# Fitting a minibinder to the helices of FlgB

A protein surface that mixes hydrocarbon with charge poses a chemical problem: a binder must shield the greasy groups from water without stranding the charged ones. The site on the flagellar basal body rod protein FlgB, from the PVC group of bacteria, was such a surface, and the starting design was a 69-residue minibinder. Every structure, gain, loss and neutral effect described here was computed rather than measured.

Target sequence: MNETLQVLDKLLDVSALRQRVLANNIANINTPGFKREDVTFRDAFKEAIESGSRQKIEAVQPEVEKDMTAPSRPDGNTVSMQDEMAAMTENGLLYTLATKLASAKYSRLHAVIKSR

Starting binder: DEEEEDKEIKKEFLKDAKAMKKAYKKSGKPKLEAAIAKVIKEVEKLDDDENIDELIYFLLLLFYIIFSA

Structure prediction before any mutation:
């Protein structure tokens, strides 16, 4: 139970961070030379997943990085409104799922405590 | 009832994952589409009696797929 809630808390934190990063990209859609950023889990997360260790996965920290693969507009800006909006929608779906699972876990714990 | 709540969350998970899969297909990202399709298949196989902890694990995998792209 504790480990599962810690995973959910991490996913909520990562999703919230990403939402802020994507919103900042949109805020800079007209800033010449701006390079869009995104939240990524480095190779350590990939290795933790492949190991099958939930503890290693929980220990990995997300990073905000410039996306060096994004196509550049003539002014050097790499923000695409369509791509940012799609990423925000995707991130919102992930956040909502994590919230519902967390709410379900907490609600069940709360119900047991109150029944006494 | 908890089982019914878990079924509703599983249903929403699948709907959202399928929407993401469709979006990656349209944007020409076949590795991401295939990875999400695998998660969808595994979630569809889950028994109804203990879904929530397994759904949390598959949500973690979904995050990995998306944040590693």
């Amino acid at each position: 139970m504790n480990e599962t809630l810690q995973v959910l808390d991490k996913l909520l934190d990562v999703s919230a961070l990403r939402q802020r990063v994507l919103a900042n990209n949109i805020a800079n859609i007209n800033t010449p030379g701006f390079k869009r950023e995104d939240v990524t889990f480095r190779d350590a997360f990939k290795e933790a997943i492949e190991s099958g260790s939930r503890q290693k996965i929980e220990a990995v920290q997300p990073e905000v990085e410039k996306d060096m693969t994004a196509p550049s507009r003539p002014d050097g800006n790499t923000v695409s409104m369509q791509d940012e909006m799609a990423a925000m929608t995707e991130n919102g779906l992930l956040y909502t799922l994590a919230t519902k699972l967390a709410s379900a876990k907490y609600s069940r714990l709360h119900a047991v405590i109150k029944s006494r | 009832d908890e089982e019914e709540e878990d079924k509703e969350i599983k249903k929403e998970f699948l709907k959202d994952a399928k929407a993401m899969k469709k979006a990656y297909k349209k944007s020409g990202k076949p590795k991401l589409e295939a990875a999400i399709a695998k998660v969808i298949k595994e979630v569809e196989k889950l028994d109804d009696d203990e879904n929530i902890d397994e759904l949390i694990y598959f949500l973690l995998l979904l995050f990995y797929i998306i944040f590693s792209a």

Each step made two replacements in the parent, meaning the best design up to that point.

## The charged end and the aromatic end

In step 1, with D6Y and I52E, the binder was predicted to hold the target about as firmly as before. The tyrosine gave up a salt bridge to target R108, while the new glutamate formed one and lost the isoleucine's contact with target L101. Binder E5 also lost its bridge to R108. These exchanges may have roughly balanced, and neither replacement was kept.

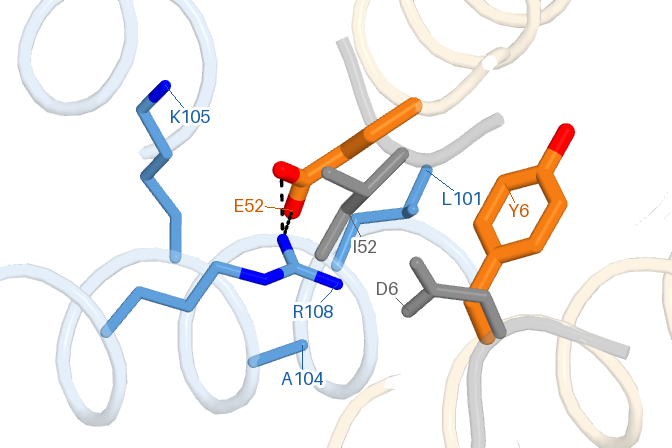
I52E and D6Y near target L101, A104, K105 and R108, with old side chains gray, new ones orange and target residues blue. Dashes in these pictures mark polar contacts in a single prediction; the text counts only contacts that most of the models share.

Step 2 introduced Y64M and F67Y in binder helix 3, and the variant's predicted affinity increased. Y64 had rested against target F45, K46 and I49, whereas the flexible methionine reached F41, F45, I57 and V60. Y67 preserved the ring's contacts with target V14, R18, V39 and F41, and a hydrogen bond to N91 took the place of a backbone bond to T40. Either better nonpolar fit or the added hydroxyl could have helped. This variant became the parent.

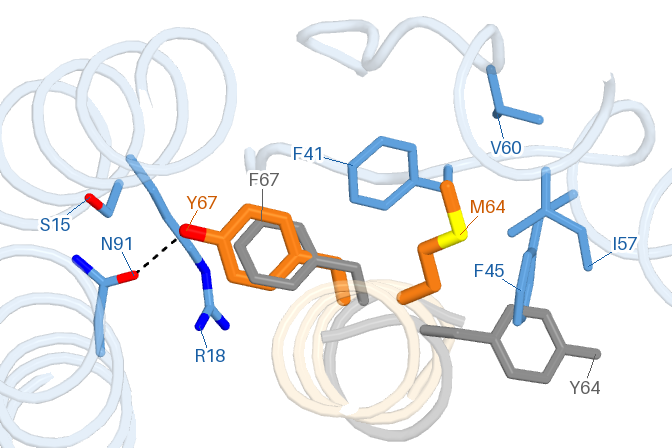
F67Y and Y64M among target R18, F41, F45, I57, V60 and N91.

## Around target R108

Carrying E3L and I52L in step 3, the binder was essentially unchanged in modelled binding. Position 3 made no lasting target contact with either side chain. Leucine at 52 met target L101, A104 and K105, as isoleucine had, and also reached R108. The two isomers apparently served equally well, and the parent was retained.

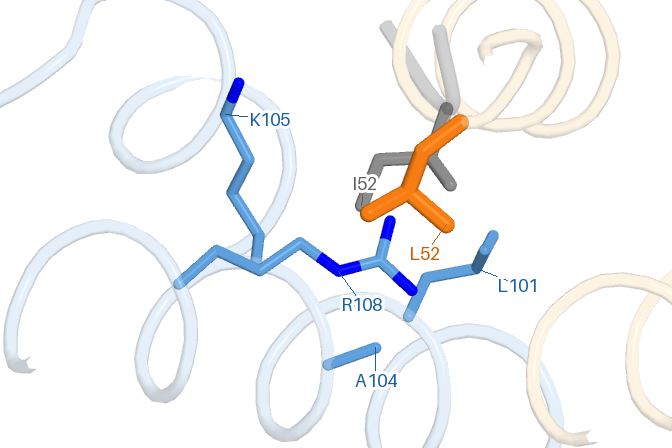
I52L beside target L101, A104, K105 and R108.

With E2D and A23S in step 4, the computed grip on the target stayed about the same. The shorter acid kept the packing and backbone hydrogen bond to target R108 and added a salt bridge, while position 23 remained out of contact. Exposed ion pairs compete with water, which may explain why the extra bridge brought no clear benefit. Both replacements were dropped.

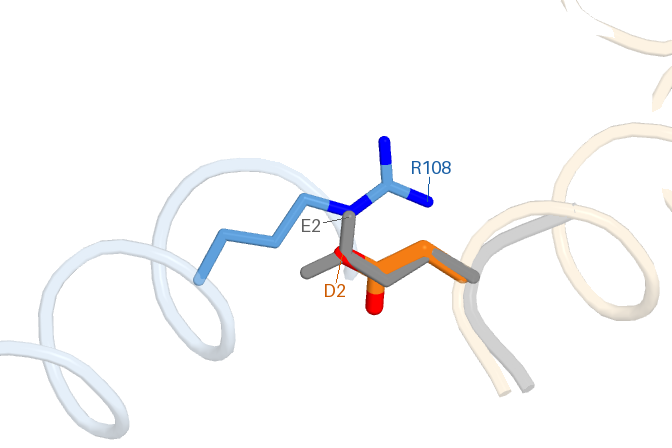
E2D next to target R108.

Step 5 paired E2D with A69Q, and predicted affinity was maintained. D2 again bridged to target R108. The terminal glutamine grazed target E90, where alanine had made no steady contact, and binder Y67 gained a backbone-to-backbone hydrogen bond with target F41. These additions were not enough to displace the parent.

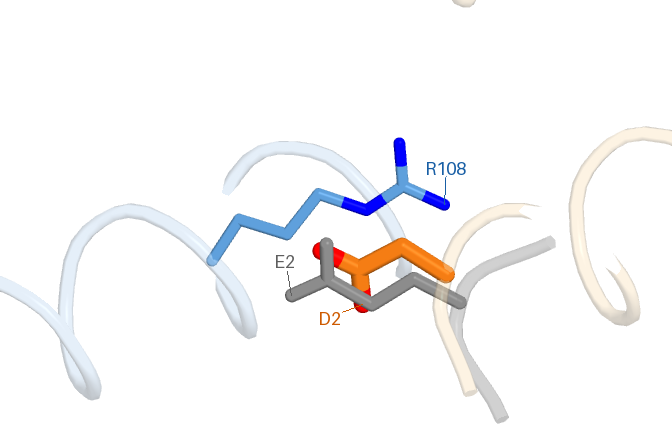
The E2D replacement and target R108.

## Along binder helix 3

Carrying L59D and L62I in step 6, the binder was severely impaired in predicted binding. L59 had nestled among target L11, L97, A98 and L101, but aspartate reached only L97 and L101. Position 62 touched target L94 before and after. Stripping water from a carboxylate is costly when only hydrocarbon surrounds it, so L59D was the likelier cause, although it was not tested alone. The parent stood.

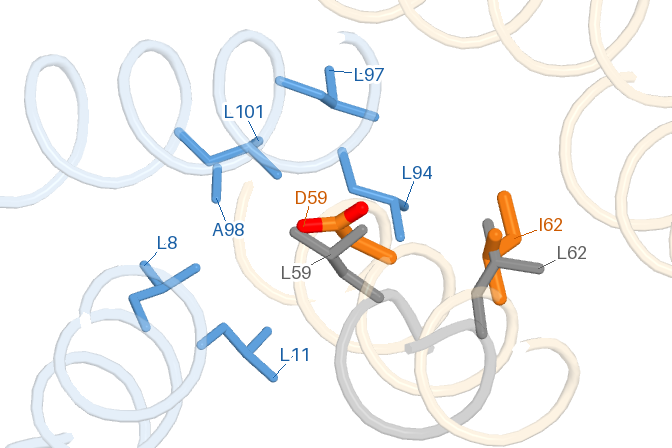
L59D and L62I facing target L11, L94, L97, A98 and L101.

With L60K and A69Q in step 7, the binder was predicted to hold the target more firmly. L60 had contacted target V7, L11, I57 and E58, whereas lysine lay along V7 and I49. Q69 only brushed target R18 and E90. Nearby, binder F63 gained contact with target F41, binder M64 met target K46, and the backbones of binder Y67 and target F41 formed a hydrogen bond.

A69Q had made little difference alongside E2D, which pointed toward the lysine or the combination. Lysine can pack with its hydrocarbon stem while leaving its charge in water, but no salt bridge appeared for it, and the contacts did not fully explain the gain. Both replacements passed into the new parent.

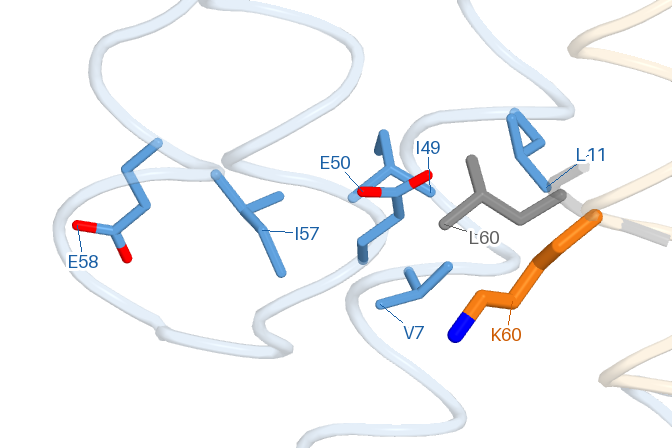
L60K with target V7, L11, I49, E50, I57 and E58.

Step 8 tried Y67M and Q69E, and the variant's computed affinity decreased sharply. Methionine still touched target V14, R18 and F41, but lost V39 and the hydrogen bonds to F41 and N91. Binder F63 also parted from target F41, and E69 found no stable partner. Losing the tyrosine's ring and hydroxyl plausibly loosened this end, though the added negative charge could have contributed. The variant was discarded.

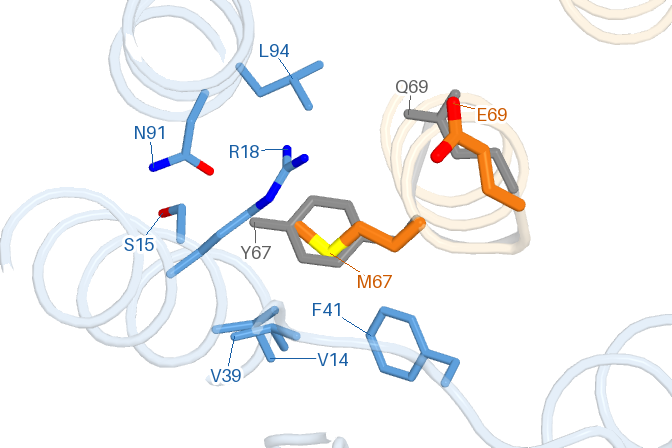
Y67M and Q69E with target V14, R18, V39, F41 and N91.

## Along binder helix 1

Carrying E2D and E12D in step 9, the binder was about level with the parent in predicted binding. This time D2 only packed against target R108, without the backbone hydrogen bond. D12 kept the salt bridge to target K100 but lost the longer glutamate's packing against L97 and K100, which therefore seemed dispensable. Neither replacement was carried forward.

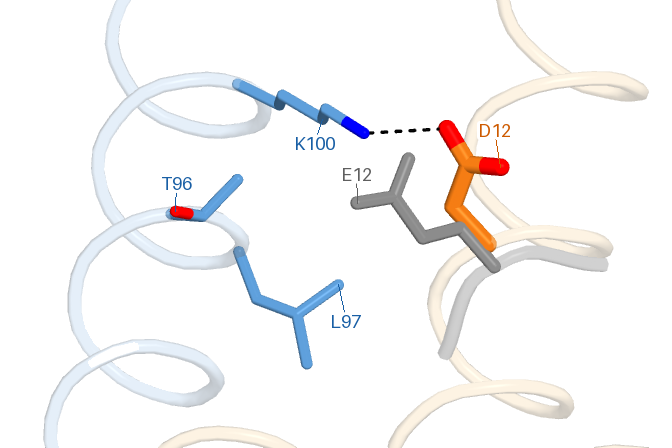
E12D opposite target T96, L97 and K100.

With D1S and E12D in step 10, the modelled hold was again about as firm. Position 1 had no persistent contact in either form, and D12 once more retained only its bridge to target K100. This supported the idea that either acid could serve at position 12. The parent remained in place.

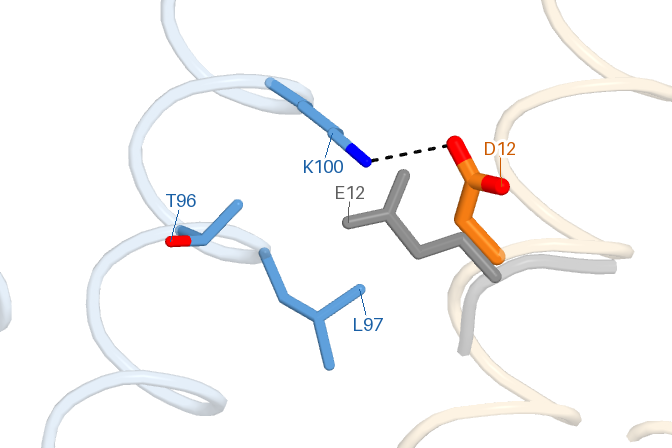
Target T96, L97 and K100 around the binder's E12D replacement.

Step 11 combined A19K with S27Q, and predicted affinity fell steeply. Neither original residue had steadily touched the target, and the longer replacements only skimmed target L93 and E90, respectively. Elsewhere, binder E5, F63 and M64 lost interactions with target R108, F41 and K46, while binder D53 and E54 gained others with target T4 and R54. The added bulk may have shifted how the binder sat, but the local contacts did not account for so large a loss. The pair was rejected.

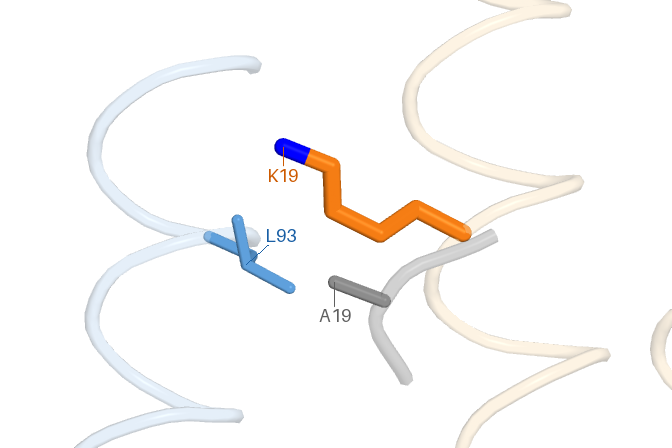
A19K near target L93.

## The leucine-rich middle and its borders

Carrying D53E and I66V in step 12, the binder showed no clear change in computed binding. The longer acid still paired with target K105, and the smaller valine still lay against target E90 and L94. Each replacement preserved its position's chemistry and partners, which probably explained the tolerance. The parent was kept.

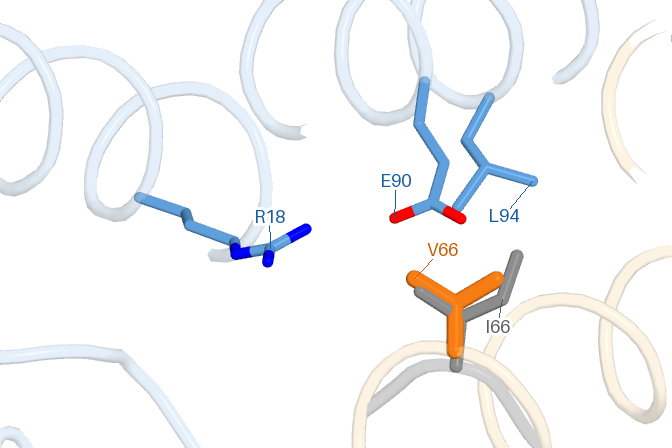
I66V beside target R18, E90 and L94.

With L62K and F63W in step 13, the binder was predicted to hold the target far less firmly. K62 kept contact with target L94 and added a salt bridge to E90. W63 retained target L11, S15 and L94 but lost F41, and binder helix 1 gave up some packing while gaining other contacts. An oversized ring, a charge beside the target's leucines, or both may have outweighed the new bridge. Neither replacement survived.

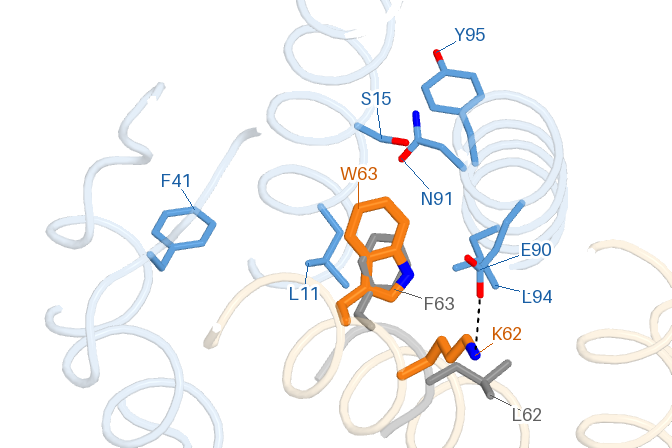
F63W and L62K among target L11, S15, F41, E90 and L94.

Step 14 made F63Y and Y67T, and the variant's expected affinity decreased greatly. Y63 formed a hydrogen bond to target S15 but no longer met F41. The small threonine made only glancing contact with target V39, T40 and F41, forfeiting the tyrosine's packing and hydrogen bonds. As in step 8, a large loss accompanied removal of the ring at 67, so the effect of F63Y itself remained uncertain. The parent stayed.

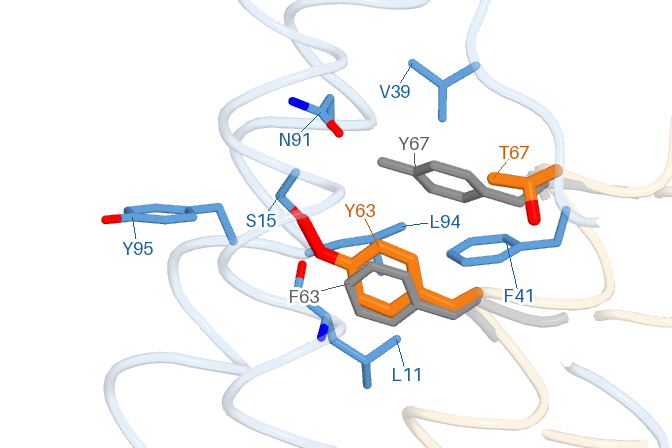
F63Y and Y67T with target L11, S15, V39, F41 and N91.

Carrying D6N and L59V in step 15, the binder was roughly unchanged in predicted binding. Asparagine exchanged the salt bridge to target R108 for a hydrogen bond. Valine lost target L97 but kept A98 and L101. Set beside the aspartate of step 6, this suggested that nonpolar character mattered more at 59 than exact size. The replacements were not adopted.

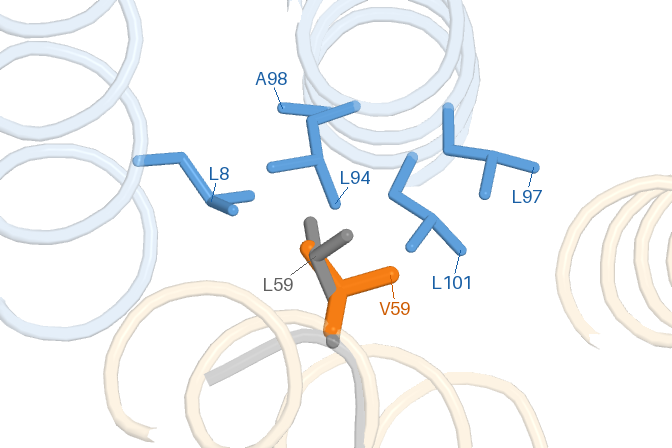
L59V facing target L8, L94, L97, A98 and L101.

With L55M and F63V in step 16, the binder held the target less firmly in the prediction. Methionine kept the leucine's contact with target L101. V63 retained target L11 and L94 and reached F45, but lost S15 and F41. Binder M20 and L62 also came away from target L94, and binder Y67 from target V14. Valine probably underfilled the ring's space, though L55M could not be excluded as a cause. The parent was retained.

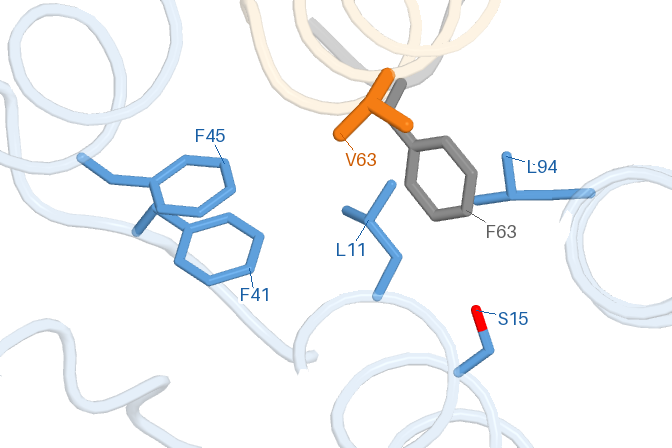
F63V among target L11, S15, F41, F45 and L94.

## The interface as a whole

The best design arose in step 7 and carried L60K, Y64M, F67Y and A69Q. Its predicted binding was far better than that of the starting design, and its interface was modelled with confidence.

Final binder: DEEEEDKEIKKEFLKDAKAMKKAYKKSGKPKLEAAIAKVIKEVEKLDDDENIDELIYFLKLLFMIIYSQ

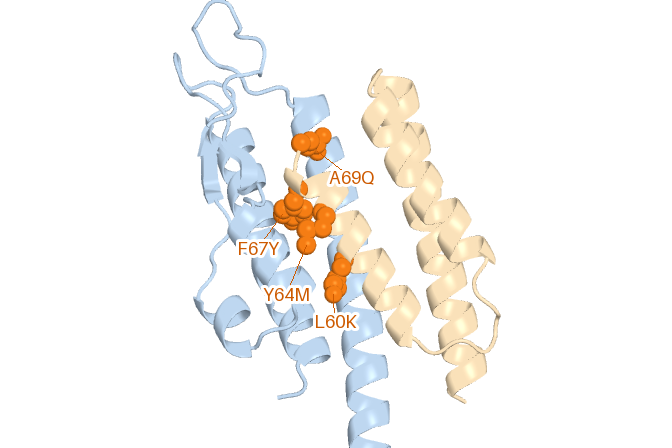
The final complex, with the target pale blue, the binder pale orange and side chains that differ from the start as orange spheres.

The predictions favored a nonpolar face on binder helix 3, with I56, L59, L62, F63 and I66 covering the target's leucines, supported by I9, F13 and M20 from helix 1. Leucine or valine suited position 59. Phenylalanine was the best-supported choice at 63, where every alternative lost contact with target F41. Tyrosine at 67 supplied both ring packing and a hydrogen bond to target N91. Methionine at 64 and lysine at 60 were favored too, each as part of a pair.

Around target K100, K105 and R108, the predictions tolerated acids of either length and other changes at the rim, but extra salt bridges brought no evident reward. With the caution that replacements always came in pairs, they argued against charge at 59 or 62, a larger or smaller side chain at 63, loss of the ring at 67, and longer side chains at 19 and 27 together.